Q: The target is a GRAM domain-containing protein from Lachnospiraceae, with this sequence: MVTGRKDNIILKSQGTIERRSAWQIGHLYLTGNNLYFMQMNKCLFEIGLDRIIKICIIKKTWLLGCKVKQLCIDYHSVKGEQQIYLALAEPEKWVSIIKKTMALKLIERRGYNGAKPESPNDS

The starting design is a 63-residue minibinder: NPEEERQFKKQVKQMELFMRAHGASKEERRRRRRAAKRIRKSPNPLKELKKLFKKVQRRFLGQ

Structure prediction before any mutation:
Amino acid sequence: MVTGRKDNIILKSQGTIERRSAWQIGHLYLTGNNLYFMQMNKCLFEIGLDRIIKICIIKKTWLLGCKVKQLCIDYHSVKGEQQIYLALAEPEKWVSIIKKTMALKLIERRGYNGAKPESPNDS
Amino acid sequence: NPEEERQFKKQVKQMELFMRAHGASKEERRRRRRAAKRIRKSPNPLKELKKLFKKVQRRFLGQ
């Protein structure tokens, strides 16, 4: 685990990414704030949930027409819009939980968990 | 068909690279290579190779 990423882990699973003509195996982690992928002790990518543009599932043709469901994440990076593709056993579960986490984070910012938007007394 | 044989060899090589990347032992990789060699002589080698790839995919990706 990388120092400084001690947020509670909501979901973790083994995954495979294709990078520079090779497959890299590691673990994908979801927290309340980010999504990151670790190979051994090296973080291959980290994406803040607020940077995600779109998340979906695609079927990528693998060897001899065998299809692999992959999580596809479009996000804003410092180099512009980027895409990452991950093969996981349960990609539908990941999409659902990531979207739920993003929605809960938005609700918490709007005060549904005990904080209110600006008070009517001020206007 | 020479083009099909070249495609077959390429696909077996890709399967081996996939297995190695996912930590398959040398013995497992050798067993799958021997299976592919037998499949090469079958009546429909690409169809049988696809079945082998599906087993490999399920083993290492869970799909």

How does it sit on the target?

A: All structures and outcomes here are computed predictions, with no experimental confirmation. The binder uses its first and third helices. On helix 1, Gln11 and Gln14 meet target Leu64 and Leu63, while binder Phe18, Ala21 and His22 gather around target Trp23. On helix 3, Phe53 covers the same two leucines, and binder Gln57 hydrogen-bonds to the backbone of target Lys67. This is the template, the design on which changes are made until another outranks it.

Q: What does Q11E+M15Y+F18L do?

A: It ranks lower and cannot be placed reliably. In the template, Gln11 hydrogen-bonds to the backbone of target Leu64, Met15 grazes target Leu63, and Phe18 lies against target Trp23 and Trp62. Losing the ring beside those tryptophans may matter, but the three changes cannot be separated.

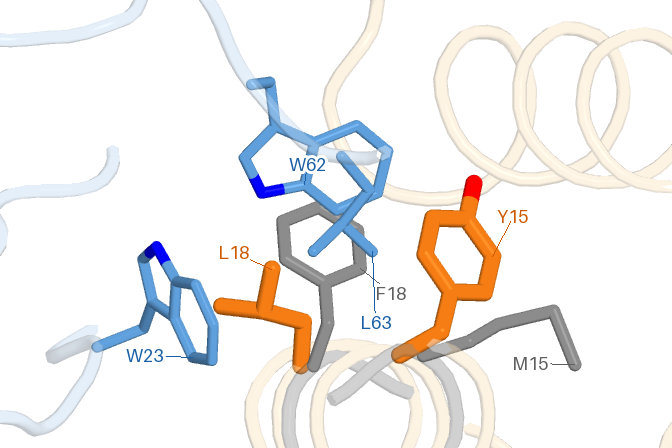
F18L and M15Y are overlaid on the template's pose near target Trp23, Trp62 and Leu63, with old side chains gray, new ones orange and target residues blue. These views use one predicted model apiece and draw its polar contacts as dashes; some don't hold up in repeat predictions, and the text doesn't count them.

Q: And F53R+K54P, on helix 3?

A: This also ranks lower, with an uncertain placement. Arginine brings charge to where binder Phe53 covers the target leucines. Proline replaces a lysine resting on target Cys66 and may disrupt the helix.

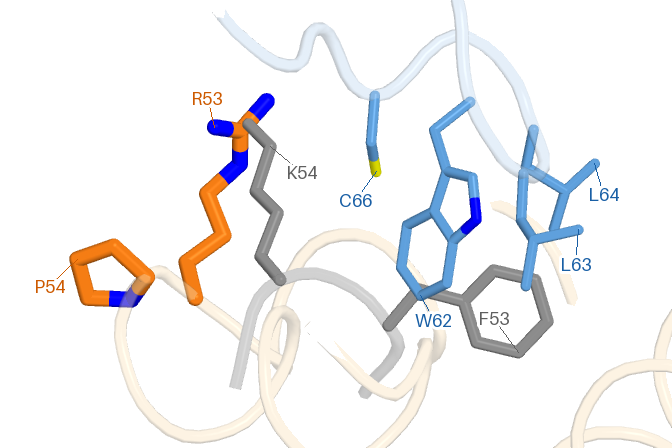
F53R and K54P are overlaid on the template's pose near target Leu63, Leu64 and Cys66.

Q: How does L17E+A21M fare?

A: It ranks below the template. Binder Leu17 brushes target Trp23, and binder Ala21 sits against it. A charge or a longer side chain may fit poorly by that ring, though no dependable arrangement emerges to show it.

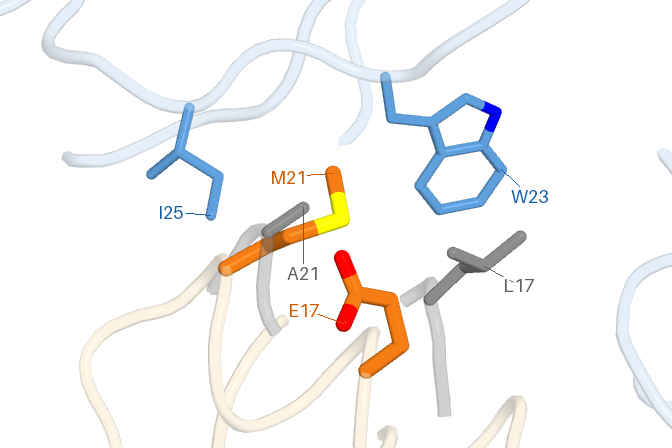
A21M and L17E appear beside target Trp23 and Ile25.

Q: What about F18Q+F53I+L61V?

A: The design ranks lower and has no clear seat on the target. It removes two aromatic rings from the interface and shortens binder Leu61, which touches target Val68 and Ala87. Reduced hydrophobic coverage is a plausible cause.

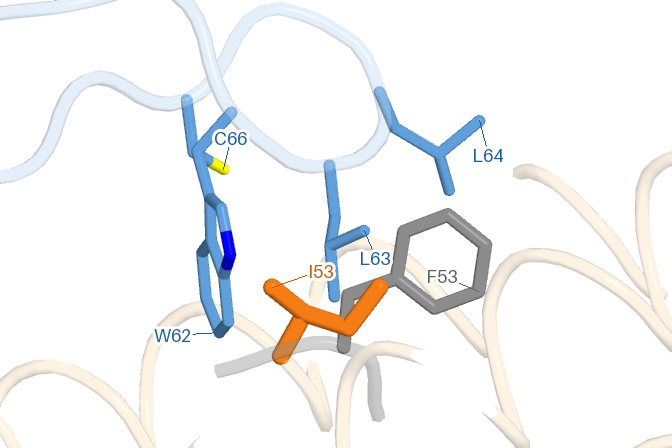
F53I is shown with target Trp62, Leu63, Leu64 and Cys66.

Q: And F18M+F53R?

A: Again the rank is lower and the placement doubtful. Methionine stays hydrophobic but offers the target tryptophans no flat ring, while arginine probably suits the target leucines poorly.

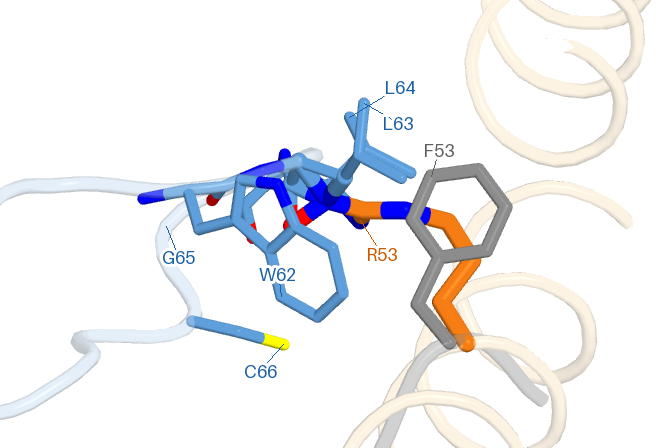
F53R is shown beside the target stretch from Trp62 to Cys66.

Q: What happens with Q14R+L61Q?

A: It ranks far higher and becomes the template. Where binder Gln14 touched target Leu63, Arg14 lies against target Trp23 and hydrogen-bonds to the backbone of target Trp62. Arginine can both cover an aromatic face and donate hydrogen bonds, which may suit this spot. Binder Gln61 trades leucine's contacts with target Val68 and Ala87 for packing against target Lys69 and a hydrogen bond to its backbone.

The binder also shifts. Its Phe18 leaves target Trp23 and gains Val68, its Ala21 moves from target Trp23 to Gly15, its Arg20 reaches target Ile25, and its His22 loses a hydrogen bond to target Thr16. Neither change can take sole credit.

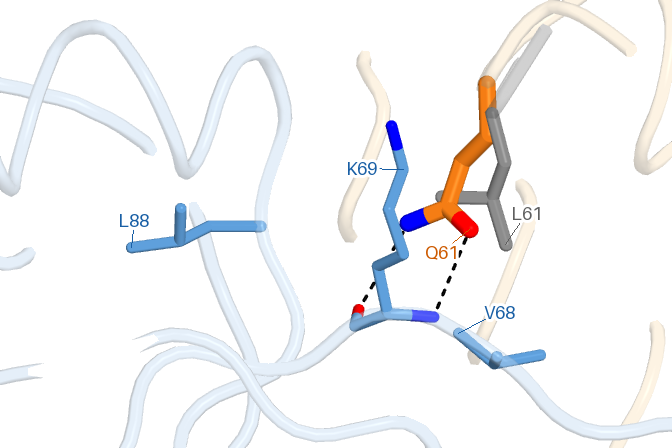
L61Q is shown near target Val68, Lys69 and Leu88, with the old binder overlaid on the new pose.

Q: What does A21T+K37E do?

A: This ranks higher, and both changes carry forward. Binder Ala21 touched only target Gly15; threonine keeps that contact, adds target Thr16 and Ala87, and hydrogen-bonds to Thr16. Binder Leu17 also gains target Ile25 and Trp62. Position 37, on helix 2, has no lasting contact before or after, so threonine, compact and able to both pack and hydrogen-bond, is the likelier contributor.

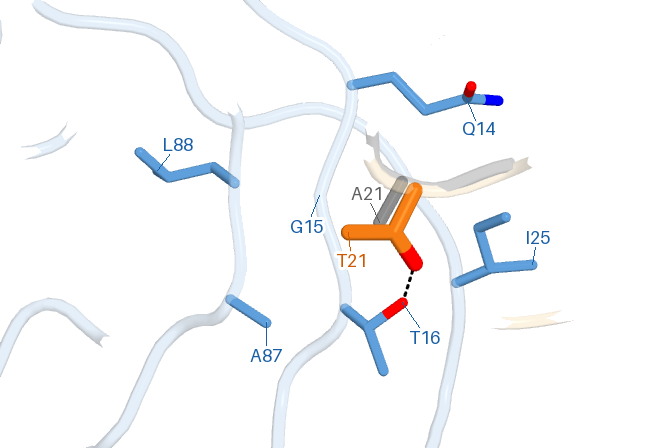
A21T is shown among target Gly15, Thr16, Ile25 and Ala87.

Q: How about E5K+K10R+Q11S?

A: It ranks far lower, without a trustworthy placement. Serine shortens binder Gln11, which touches target Leu63 and Leu64, while binder Glu5 and Lys10 have no steady partners. These contacts do not readily explain so large a drop.

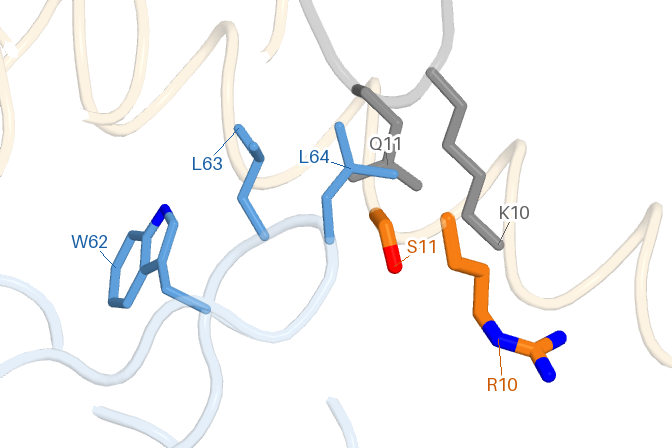
Q11S and K10R are overlaid on the template's pose near target Trp62, Leu63 and Leu64.

Q: And G23L+F53A?

A: The rank is far lower, and the complex is uncertain. Binder Phe53 now spans target Trp62, Leu63, Cys66 and Val68, a patch alanine is probably too small to cover. Binder Gly23 has no steady contact, but replacing a loop glycine could strain the turn.

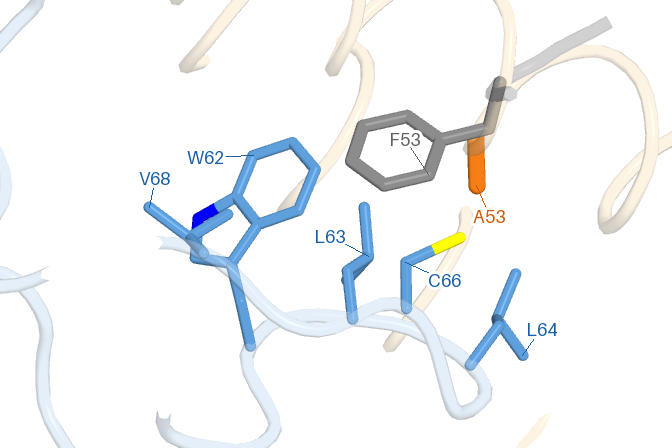
F53A is shown against target Trp62, Leu63, Cys66 and Val68.

Q: What comes of T21Y+K50W?

A: A design that ranks far lower and finds no reliable position. Tyrosine may be too large for threonine's niche by target Gly15, Thr16 and Ala87. Tryptophan replaces binder Lys50, which lies along target Leu64 and Cys66 and hydrogen-bonds to the Leu64 backbone, so crowding is possible there too.

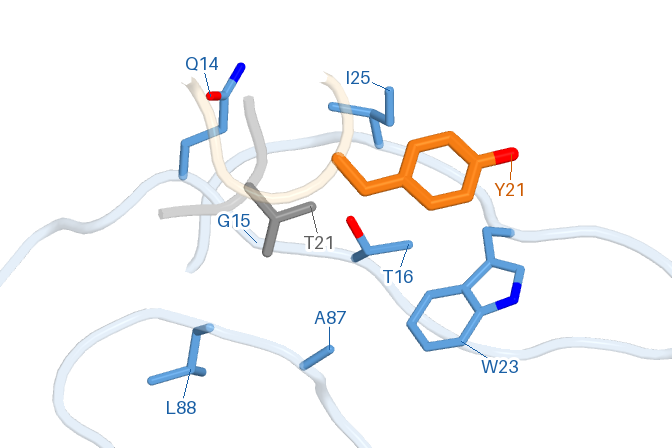
T21Y is shown with target Gly15, Thr16, Trp23 and Ala87.

Q: What about G23T+F53I?

A: It too ranks far lower, its placement unresolved. Isoleucine is hydrophobic, but its branched shape may not match phenylalanine's reach across target Trp62 and Val68. The binder's loop glycine is again replaced, so the blame could be shared.

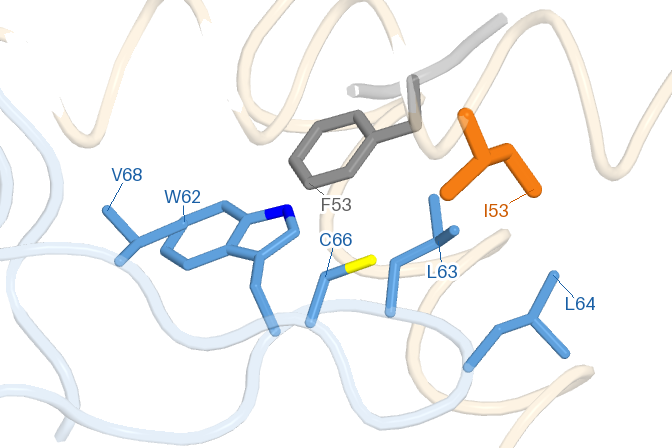
F53I is overlaid on the template's pose near target Trp62, Leu63, Cys66 and Val68.

Q: And Q11I+L46V+Q61W?

A: This ranks far below the template, with no convincing arrangement. Tryptophan may forfeit binder Gln61's hydrogen bond to the backbone of target Lys69. The other changes put beta-branched residues, which helices tend to disfavor, at binder Gln11, beside both target leucines, and binder Leu46, which only skims target Leu64.

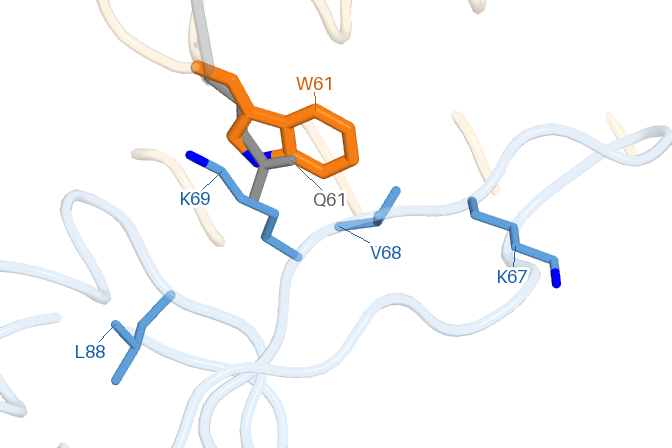
Q61W is overlaid on the template's pose near target Lys67, Val68, Lys69 and Leu88.

Q: How does Q11Y+L49G compare?

A: It ranks about level, and the template stays. Binder Tyr11 touches target Leu63 and Leu64 as glutamine does, while binder Gly49 retains little of leucine's contact with Leu64. Either both positions are tolerant or the effects offset each other.

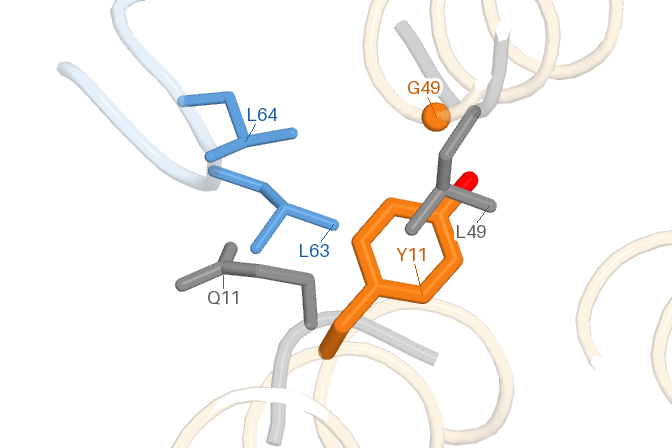
Q11Y and L49G appear beside target Leu63 and Leu64.

Q: And L17V+L49A?

A: That pair ranks far lower and leaves the binder's position in doubt. Binder Leu17 reaches target Thr16, Trp23, Ile25 and Trp62, and valine may fall short. Alanine trims the side chain facing target Leu64, but since a design with glycine there holds level, L17V is the stronger suspect.

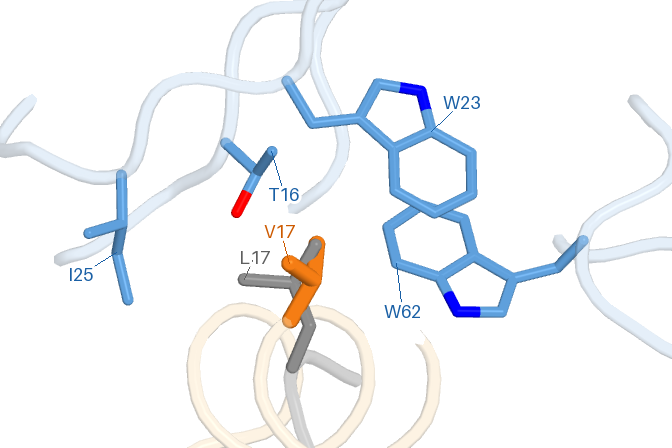
L17V is overlaid on the template's pose near target Thr16, Trp23, Ile25 and Trp62.

Q: What does E27R+Q57L do?

A: It ranks far lower. Binder Leu57 touches target Val68 but cannot make glutamine's hydrogen bond to the backbone of target Lys67, and binder position 27 stays out of steady contact. The binder shifts: its Phe8 and Met15 gain target Leu63 and its Phe18 gains target Ala87, but its Gln11 leaves target Leu64, and its Arg14 and Leu17 each lose an interaction with target Trp62. The glutamine may help hold the binder in register.

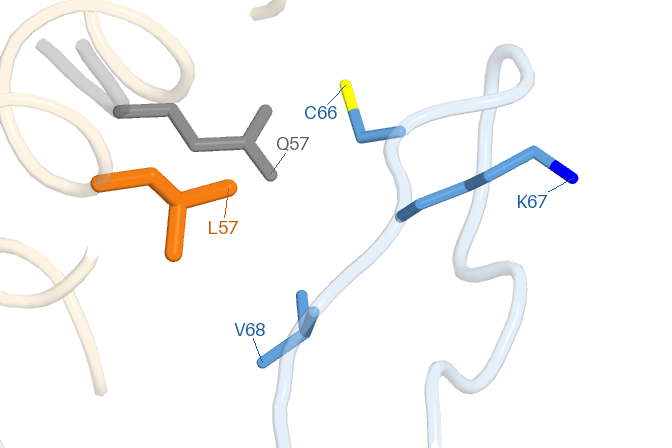
Q57L is shown with target Cys66, Lys67 and Val68.

Q: What about Q7L+Q11S+K26R?

A: The design ranks higher and takes over as the template. Binder Gln7 had no steady contact, whereas Leu7 rests on target Leu64, plausibly adding useful hydrophobic cover. Binder Ser11 keeps target Leu64 but loses Leu63, and binder position 26 remains outside the interface. Q11S also appears in E5K+K10R+Q11S, so that earlier drop seems to depend on the accompanying changes.

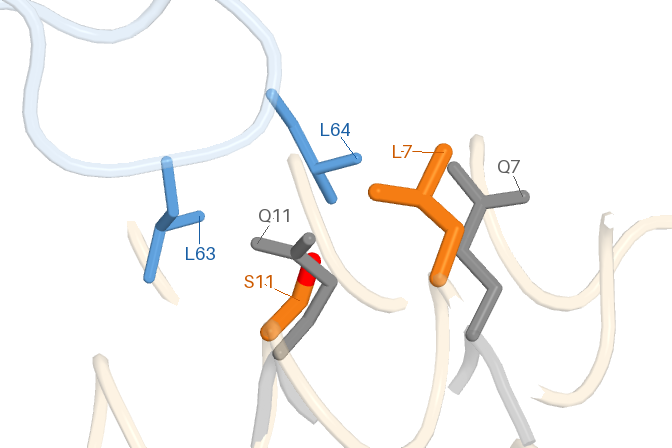
Q11S and Q7L appear beside target Leu63 and Leu64.

Q: How does F53Y+Q57N fare?

A: Although both changes are conservative, it ranks far lower. Binder Tyr53 keeps target Trp62, Leu63 and Cys66 but loses Val68, and binder Asn57 still bonds to the backbone of target Lys67. An added hydroxyl or a shorter reach may strain the fit, but the contacts hardly explain the size of the drop.

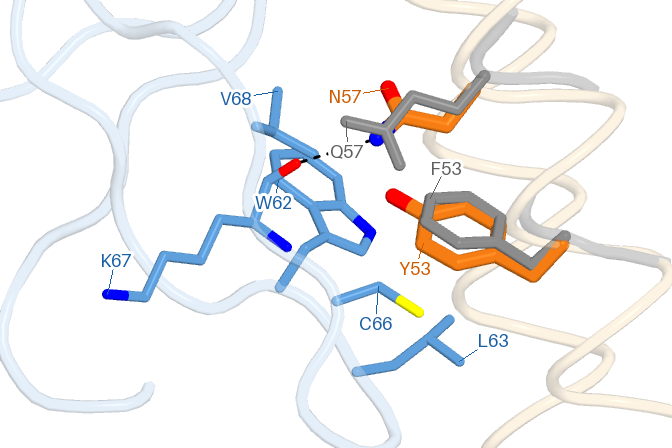
F53Y and Q57N are shown with target Trp62, Leu63, Cys66, Lys67 and Val68.

Q: And R14K+F18W+K50I?

A: This one ranks lower. Binder Lys14 and Trp18 keep their predecessors' contacts. Binder Ile50 still touches target Leu64 and Cys66 but drops the backbone hydrogen bond, and binder Gln61 loses its bond to target Lys69. Those losses may outweigh new contacts from binder Thr21 to target Leu88 and binder Leu46 to target Leu64.

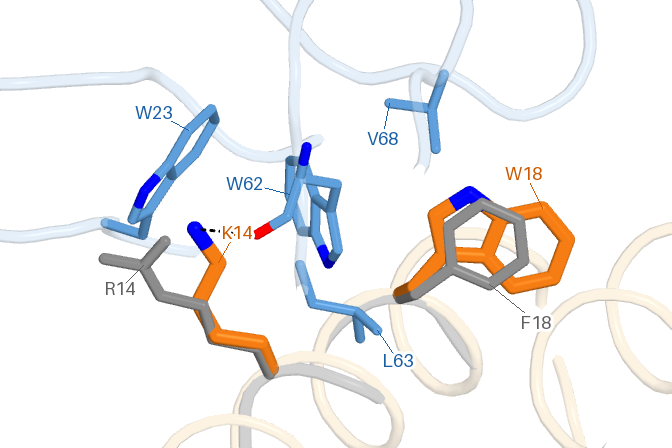
R14K and F18W are shown with target Trp23, Trp62, Leu63 and Val68.

Q: Which design is best overall?

A: The one carrying Q7L+Q11S+Q14R+A21T+K26R+K37E+L61Q, which ranks far higher than the start and has a confidently predicted interface. Its sequence is: NPEEERLFKKSVKRMELFMRTHGASREERRRRRRAAERIRKSPNPLKELKKLFKKVQRRFQGQ

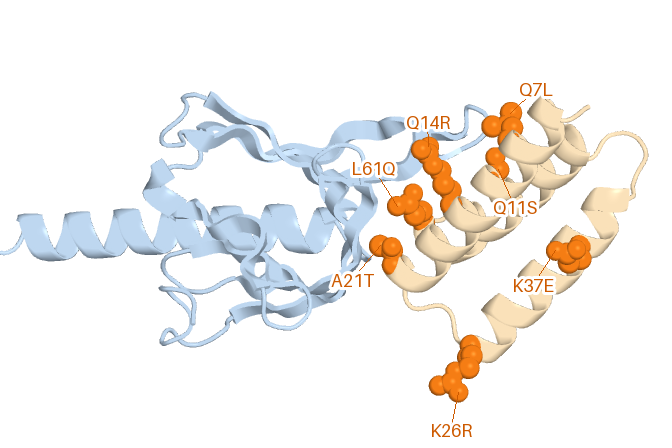
The whole final complex shows the target in pale blue and the binder in pale orange, with side chains that differ from the start as orange spheres.

Q: What does this target want from a binder?

A: The predictions favor a hydrophobic center. Binder Phe53 covers target Trp62, Leu63, Cys66 and Val68, helped by binder Phe18, while binder Leu17 spans target Thr16, Trp23, Ile25 and Trp62. A leucine at binder position 7 extends that cover to target Leu64.

Around this center, they favor polar side chains that reach the target's backbone: binder Arg14, Lys50, Gln57 and Gln61 bond to target Trp62, Leu64, Lys67 and Lys69, respectively. Binder position 21 suits a compact threonine that bonds to target Thr16, while binder positions 11 and 49 allow some variety, depending on the other changes.

They disfavor designs that replace binder Phe53 or Phe18, shorten Leu17, put bulky rings at 21, 50 or 61, or give up those backbone hydrogen bonds. Because every design combines changes, each preference at a single position remains an inference.